# Side-chain replacements in a minibinder against a Haladaptatus DUF7344 protein

The binder covers a largely nonpolar surface of a DUF7344 domain-containing protein from Haladaptatus. Helices and loops of the target supply leucine, valine and phenylalanine side chains to this patch, alongside histidines and acidic residues.

Target sequence: MGDDSPLNDEISSESSHPTLHDVVETLGLPTHLSISPELHGLLASEPRQAVLAHLHETDRQVTVAELVDHLVTTDVERDEQRARTVLHHVHLPKLSDGGLVAWNRREDAVSASFGERPR

Starting binder, 74 residues: SMYMKVILLMFRRVLRNMVKEYIEGKKDGSMSDKELEKHKKAIKLLGNAIIREAKAEGDKESVKKVKKLIKAVN

Predicted structure:
Amino acid sequence: MGDDSPLNDEISSESSHPTLHDVVETLGLPTHLSISPELHGLLASEPRQAVLAHLHETDRQVTVAELVDHLVTTDVERDEQRARTVLHHVHLPKLSDGGLVAWNRREDAVSASFGERPR
Amino acid sequence: SMYMKVILLMFRRVLRNMVKEYIEGKKDGSMSDKELEKHKKAIKLLGNAIIREAKAEGDKESVKKVKKLIKAVN
Repeated sequence: MGDDSPLNDEISSESSHPTLHDVVETLGLPTHLSISPELHGLLASEPRQAVLAHLHETDRQVTVAELVDHLVTTDVERDEQRARTVLHHVHLPKLSDGGLVAWNRREDAVSASFGERPR
Repeated sequence: SMYMKVILLMFRRVLRNMVKEYIEGKKDGSMSDKELEKHKKAIKLLGNAIIREAKAEGDKESVKKVKKLIKAVN
């Protein structure tokens, strides 16, 4: 009779496999890629989550105007002027400083940069 | 959740870049067999962890995309 233990099956499917956090640490991925208080802080904002999701789903460079439209049409921000203001002065600076987006201020263009510069 | 969806999207990009580096390093000869094997193991380790999280979130698109990436280095 083979091993029929429910505990082994539960452990194998849940606790015996490394989490994404464990794997990131094991592989020595760059510090800004670690699941850290800094990363959690960057992702704690619904507008920043929406920006990142859009960038990664579209997988291309987008304009700030496109991001404004995205935030308004998904009801993350209530109007275009406010969305544009907070993107320029709060969210894009934070995401750029955190290494999660590349923001070309002259072209007012944004792309995802997470994971682009591994060690 | 939207938080975990963003996390999964971000680490799919990390995985995609790792696969790109593997393929390019193999093609142009810049990586030794030992380096290629180490990269392949890292790709599978991360890819499988992403798949587990994606399944827990019901994110079928991520599961599909990551399986394709893992196949690219097999």

The binder's first helix lies across target L43, L52, H56 and F114, and its second helix covers target L20, V23 and L27. All structures and changes in binding described here are computed predictions, not experimental observations. Each mutant is made from, and compared with, the baseline, meaning the best design up to that point.

## V14L/A49Y

Binder V14, in the first helix, touches target F114, while binder A49, in the second, rests against target L20 and V23. With both enlarged, the mutant ranks lower. It cannot be placed reliably on the target. Crowding is a plausible cause, though neither replacement is tested alone.

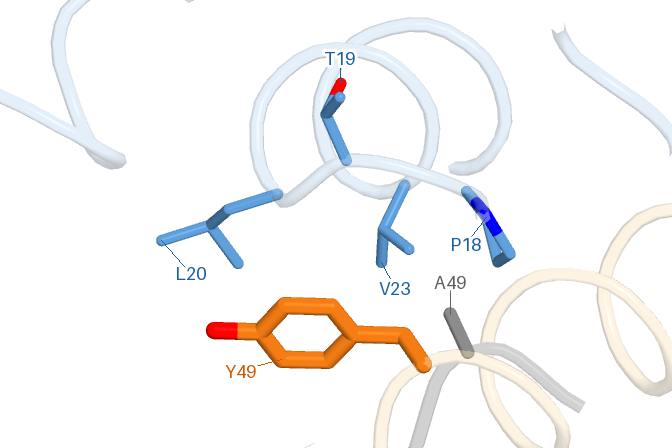
Binder A49Y near target P18, T19, L20 and V23, with the old side chain gray, the new one orange and target residues blue. In every panel, a dashed line is a polar contact in that particular model; the text follows the consensus of the predictions, so the two can differ.

## L9Y/R16Y

Tyrosines replace binder L9, which lies against target A53, H56 and E57, and binder R16, which forms a salt bridge with target D59. The result is a far poorer predicted binder, with no dependable model of the complex. Tyrosine cannot supply arginine's charge and may be too bulky for the leucine site.

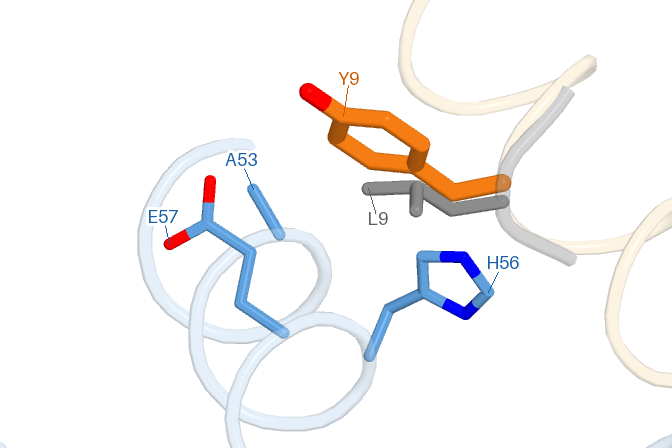
Binder L9Y beside target A53, H56 and E57.

## G58H

Binder G58 sits in a loop and has no persistent contact with the target. Histidine leaves the ranking essentially unchanged and is not kept. It makes no lasting contact either, which probably explains the indifference.

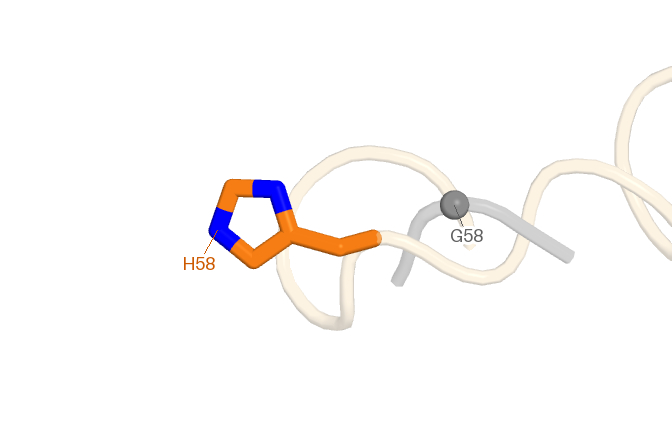
Binder G58H, with no target residue near enough to draw.

## M10E/V14A

Binder M10 nestles among target H56, L100 and F114, and binder V14 touches the same phenylalanine. Replacing them with glutamate and alanine is expected to reduce affinity greatly. The bound arrangement is uncertain, but the pair probably puts a charge in nonpolar surroundings while removing hydrophobic cover next to it.

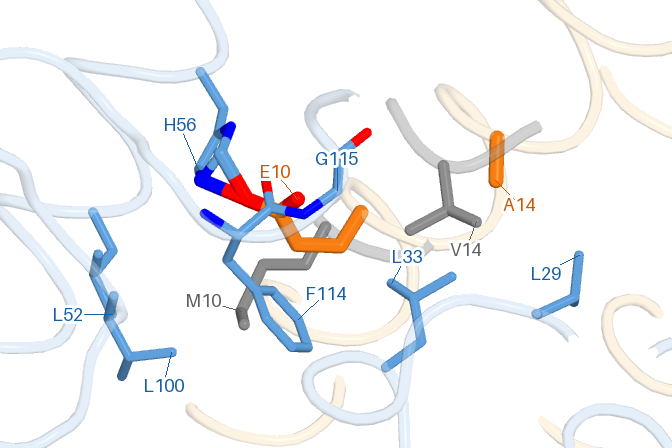
Binder M10E/V14A among target residues including L52, H56, L100 and F114.

## L9E/L45V

Binder L9 contacts target A53, H56 and E57, while binder L45, in the second helix, covers target V23 and L27. This mutant is far inferior by the score and has no trustworthy placement. The glutamate may repel target E57, and valine is both shorter than leucine and less suited to a helix.

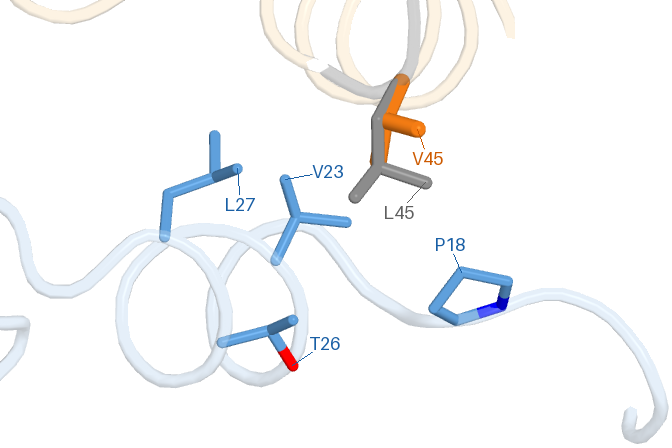
Binder L45V, laid onto the earlier design's pose, near target P18, V23, T26 and L27.

## M10Y

Tyrosine takes the place of binder M10, the residue next to target H56, L100 and F114. The mutant ranks lower, and its contacts cannot be assigned with confidence. A flexible, nonpolar methionine presumably fits here better than a rigid ring with a polar tip.

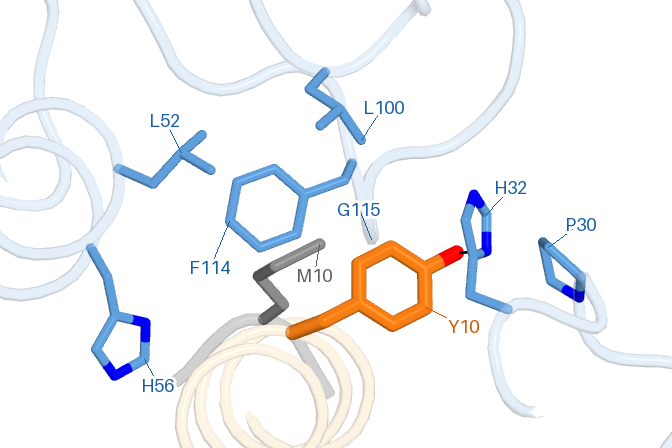
Binder M10Y with target residues including L52, H56, L100 and F114.

## K5Y

Binder K5, in the first helix, makes no consistent contact with the target. With tyrosine there, the design ranks far higher and becomes the baseline. Binder Y5 lies against target E57 and hydrogen-bonds to it. The ring and its hydroxyl probably extend the interface by combining surface contact with a directional polar bond.

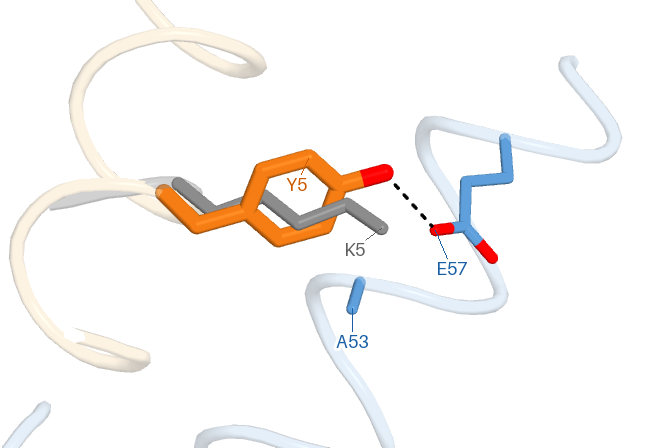
Binder K5Y beside target A53 and E57.

## Y3W/F11M

In the new baseline, binder Y3 touches target H40 and L43, and binder F11 meets target L20, V24, I35 and F114. The double replacement gives a much poorer predicted binder.

Binder W3 keeps the tyrosine's partners and adds target I35, whereas binder M11 trades target V24 and I35 for L33. Elsewhere, binder V14 and L46 reach target L29, and binder R13 loses a salt bridge to target E116. The interface seems to settle into a less favorable fit, for which either replacement could be responsible.

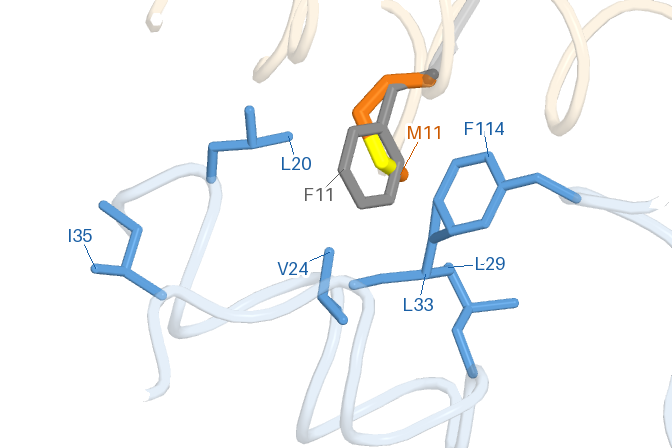
Binder F11M among target L20, V24, L29, L33, I35 and F114.

## E53D

Binder E53, in the second helix, only grazes target L20. Shortening it to aspartate is expected to reduce affinity. The same marginal contact remains, so the interface does not explain the drop, though aspartate's lower helix propensity might.

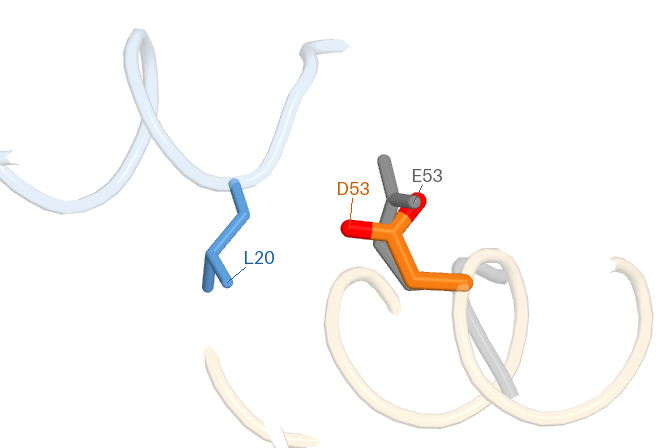
Binder E53D next to target L20.

## V19A/E21D

Both positions are in the binder's first helix, where V19 has no regular target partner and E21 forms a salt bridge with target R117. The mutant is superior by the score, and both replacements join Y5 in the baseline.

Neither new residue holds a contact in this model. Binder L9 also parts from target E57, and binder F11 from target L20, so the contacts do not account for the gain. Alanine may stabilize the helix, but its effect is not isolated.

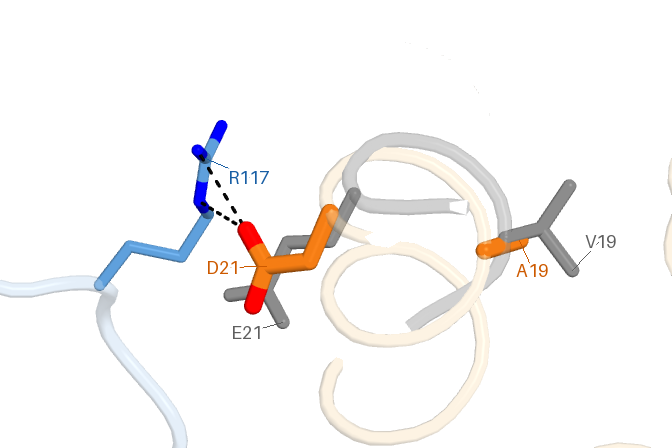
Binder V19A/E21D, shown with target R117.

## Y5K

Binder Y5, which rests on target E57 and hydrogen-bonds to it, reverts to lysine. The design ranks far lower. Binder K5 now forms a salt bridge with target E57, while binder F11 shifts from target F114 to L33. Charge pairing by a flexible lysine appears to be a poor substitute for the tyrosine's ring and hydroxyl.

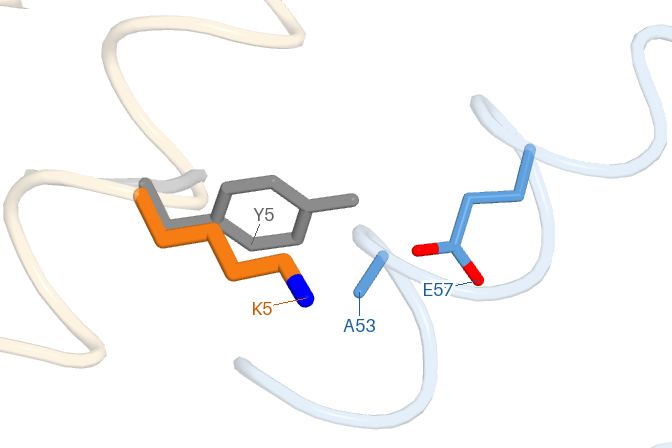
Binder Y5K near target A53 and E57.

## I43V

Binder I43 lies in the second helix without engaging the target. Trimming it to valine is expected to enhance affinity, and the replacement is carried forward. Valine has no stable target contact either, but binder R13 gains a hydrogen bond to the backbone of target F114. The benefit may be indirect, through a small adjustment in how the binder's helices sit.

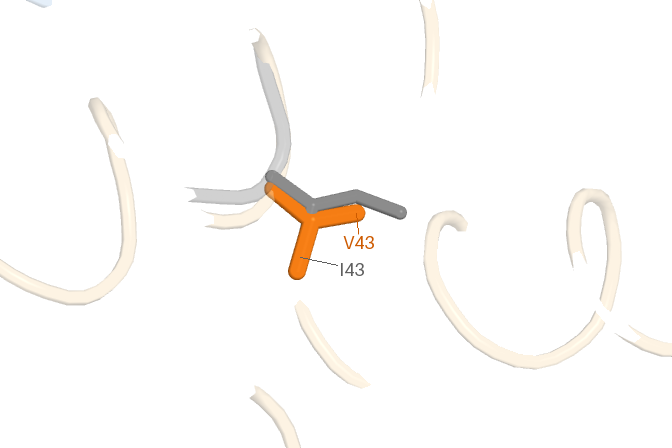
Binder I43V, with no target residue within drawing distance.

## Y5K/E24K

Lysines replace binder Y5, the partner of target E57, and binder E24, which forms a salt bridge with target R117. By the score, the mutant is markedly inferior. Neither lysine keeps a target contact, and binder R13 and N17 lose their hydrogen bonds to the backbone of target F114 and G115. Charge reversal near the target arginine may hurt, but losing the tyrosine could be enough by itself.

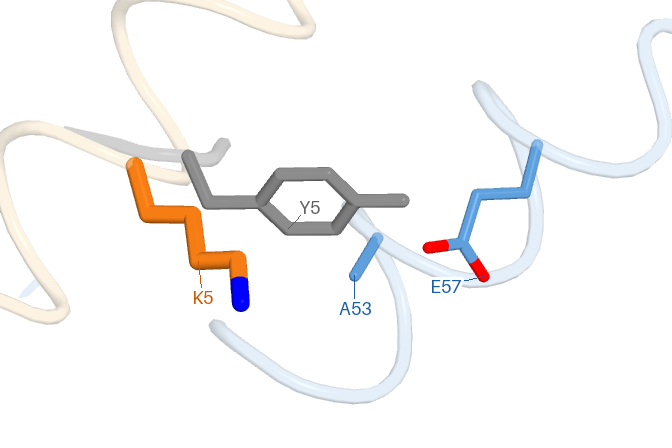
Binder Y5K, drawn with target A53 and E57.

## L46K/R52Q

In the second helix, binder L46 touches target V23, while binder R52 lies against target H17 and hydrogen-bonds to the backbone of target P18. Together the replacements are expected to reduce affinity sharply.

Binder K46 meets target V24 and L27 instead, and binder Q52 merely brushes target T31. Binder L45 leaves target V23 and L27, and the salt bridge from binder E24 to target R117 disappears. A charge on the nonpolar patch, the lost backbone bond, or both may unseat this helix.

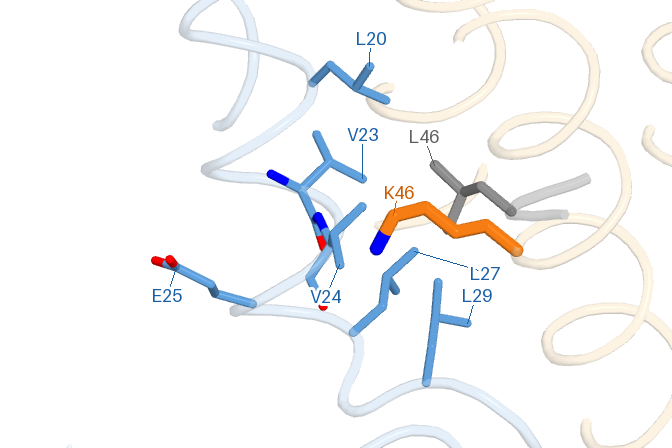
Binder L46K facing target residues including V23, V24 and L27.

## V6L/R13I

Binder V6 fits against target L43, Q49 and L52. Binder R13 touches target H56, pairs with target D59 and hydrogen-bonds to the backbone of target F114. The mutant ranks much lower.

Binder I13 retains only target H56, and binder L6 exchanges target L52 for A53. Binder Y5 also loses its hold on target E57. Isoleucine cannot reproduce arginine's polar bonds, and the larger leucine may displace the helix, but their effects cannot be separated.

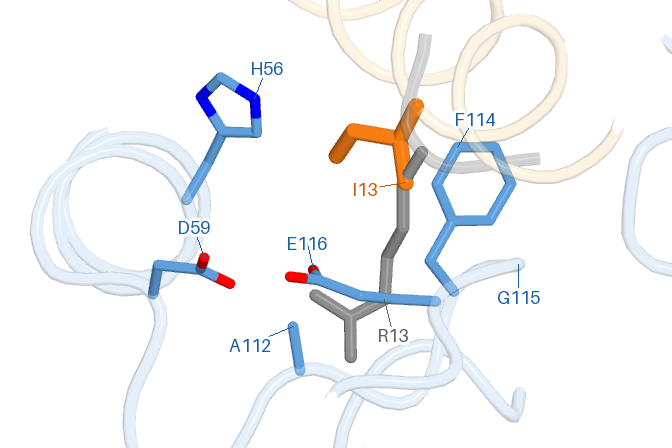
Binder R13I with target residues including H56, D59 and F114.

## Y5K/D21E

Binder Y5 contacts target E57, and in the current baseline binder D21 forms a salt bridge with target R117. Restoring the starting residue at both positions yields a far poorer predicted binder. Neither restored residue engages the target steadily, and binder R13 loses its bond to the backbone of target F114. As in the other Y5K mutants, the missing tyrosine is the likeliest cause, leaving the share of D21E unknown.

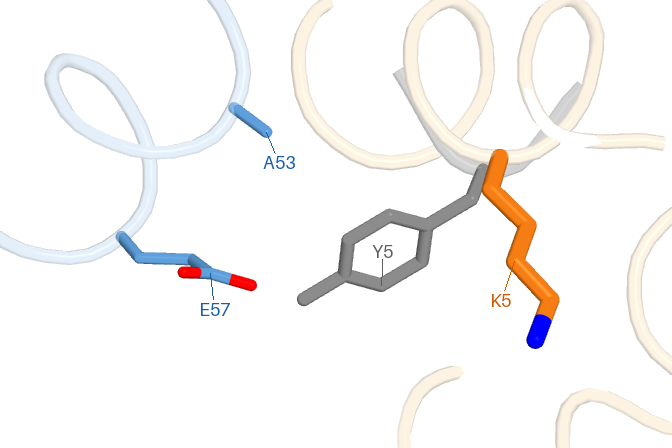
Binder Y5K alongside target A53 and E57.

## L9F/E24A

Binder L9 rests on target A53 and H56, and binder E24 pairs with target R117. With phenylalanine and alanine in their places, the design is far inferior by the score. No reliable bound structure emerges. The ring may crowd the target helix, and alanine cannot form the salt bridge.

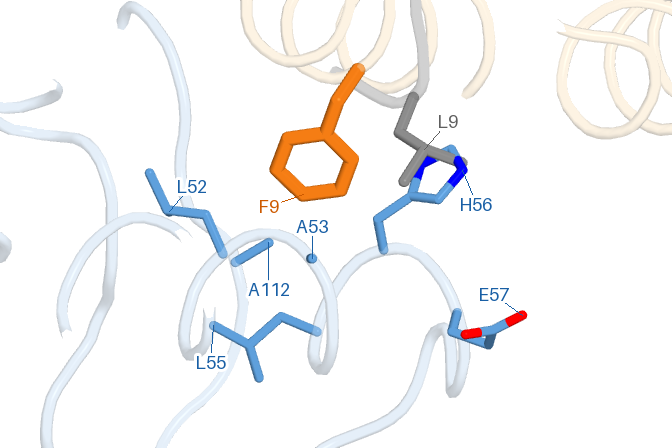
Binder L9F near target residues including A53, H56 and E57.

## The overall best: K5Y/V19A/E21D/I43V

The best design ranks far higher than the starting binder, and its interface is predicted with confidence.

Final binder sequence: SMYMYVILLMFRRVLRNMAKDYIEGKKDGSMSDKELEKHKKAVKLLGNAIIREAKAEGDKESVKKVKKLIKAVN

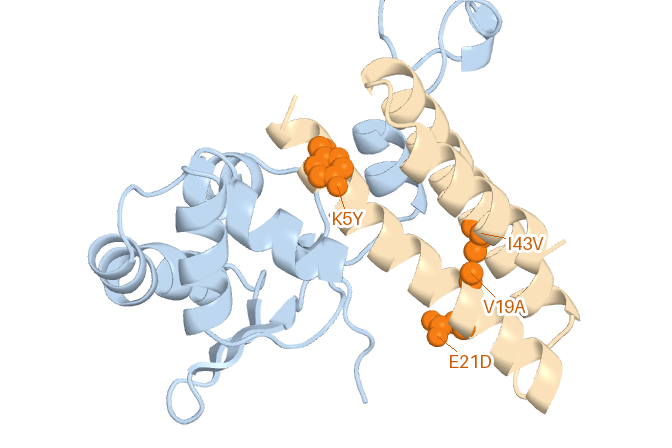
The final complex, with the target pale blue, the binder pale orange and the K5Y/V19A/E21D/I43V side chains as orange spheres.

## What the predictions favor against this target

The predictions favor a closely fitted nonpolar face. Binder V6, I7, L9, M10, F11 and V14 cover the region around target L43, H56 and F114, with binder Y3 against target H40. Binder L45, L46 and A49 cover target L20, V23 and L27. The clearest single preference is for tyrosine at binder position 5, against target E57. Methionine is also preferred to tyrosine at binder position 10.

Around this face, the favored design matches polar groups. Binder R13 and R16 pair with target D59, and the acidic binder D21 and E24 pair with target R117. Binder R13, N17 and R52 hydrogen-bond to the target backbone. Binder positions with little or no contact matter too: valine is favored over isoleucine at 43, glutamate over aspartate at 53, and V19A/E21D as a pair.

The predictions argue against returning binder position 5 to lysine. They also disfavor mutants that put a charge at binder position 9, 10 or 46, add bulk at 6, 9, 14 or 49, exchange the aromatic residues at 3 and 11, or remove the arginine at 13, 16 or 52. These latter cautions come from paired replacements, so the cost at any one position remains an inference.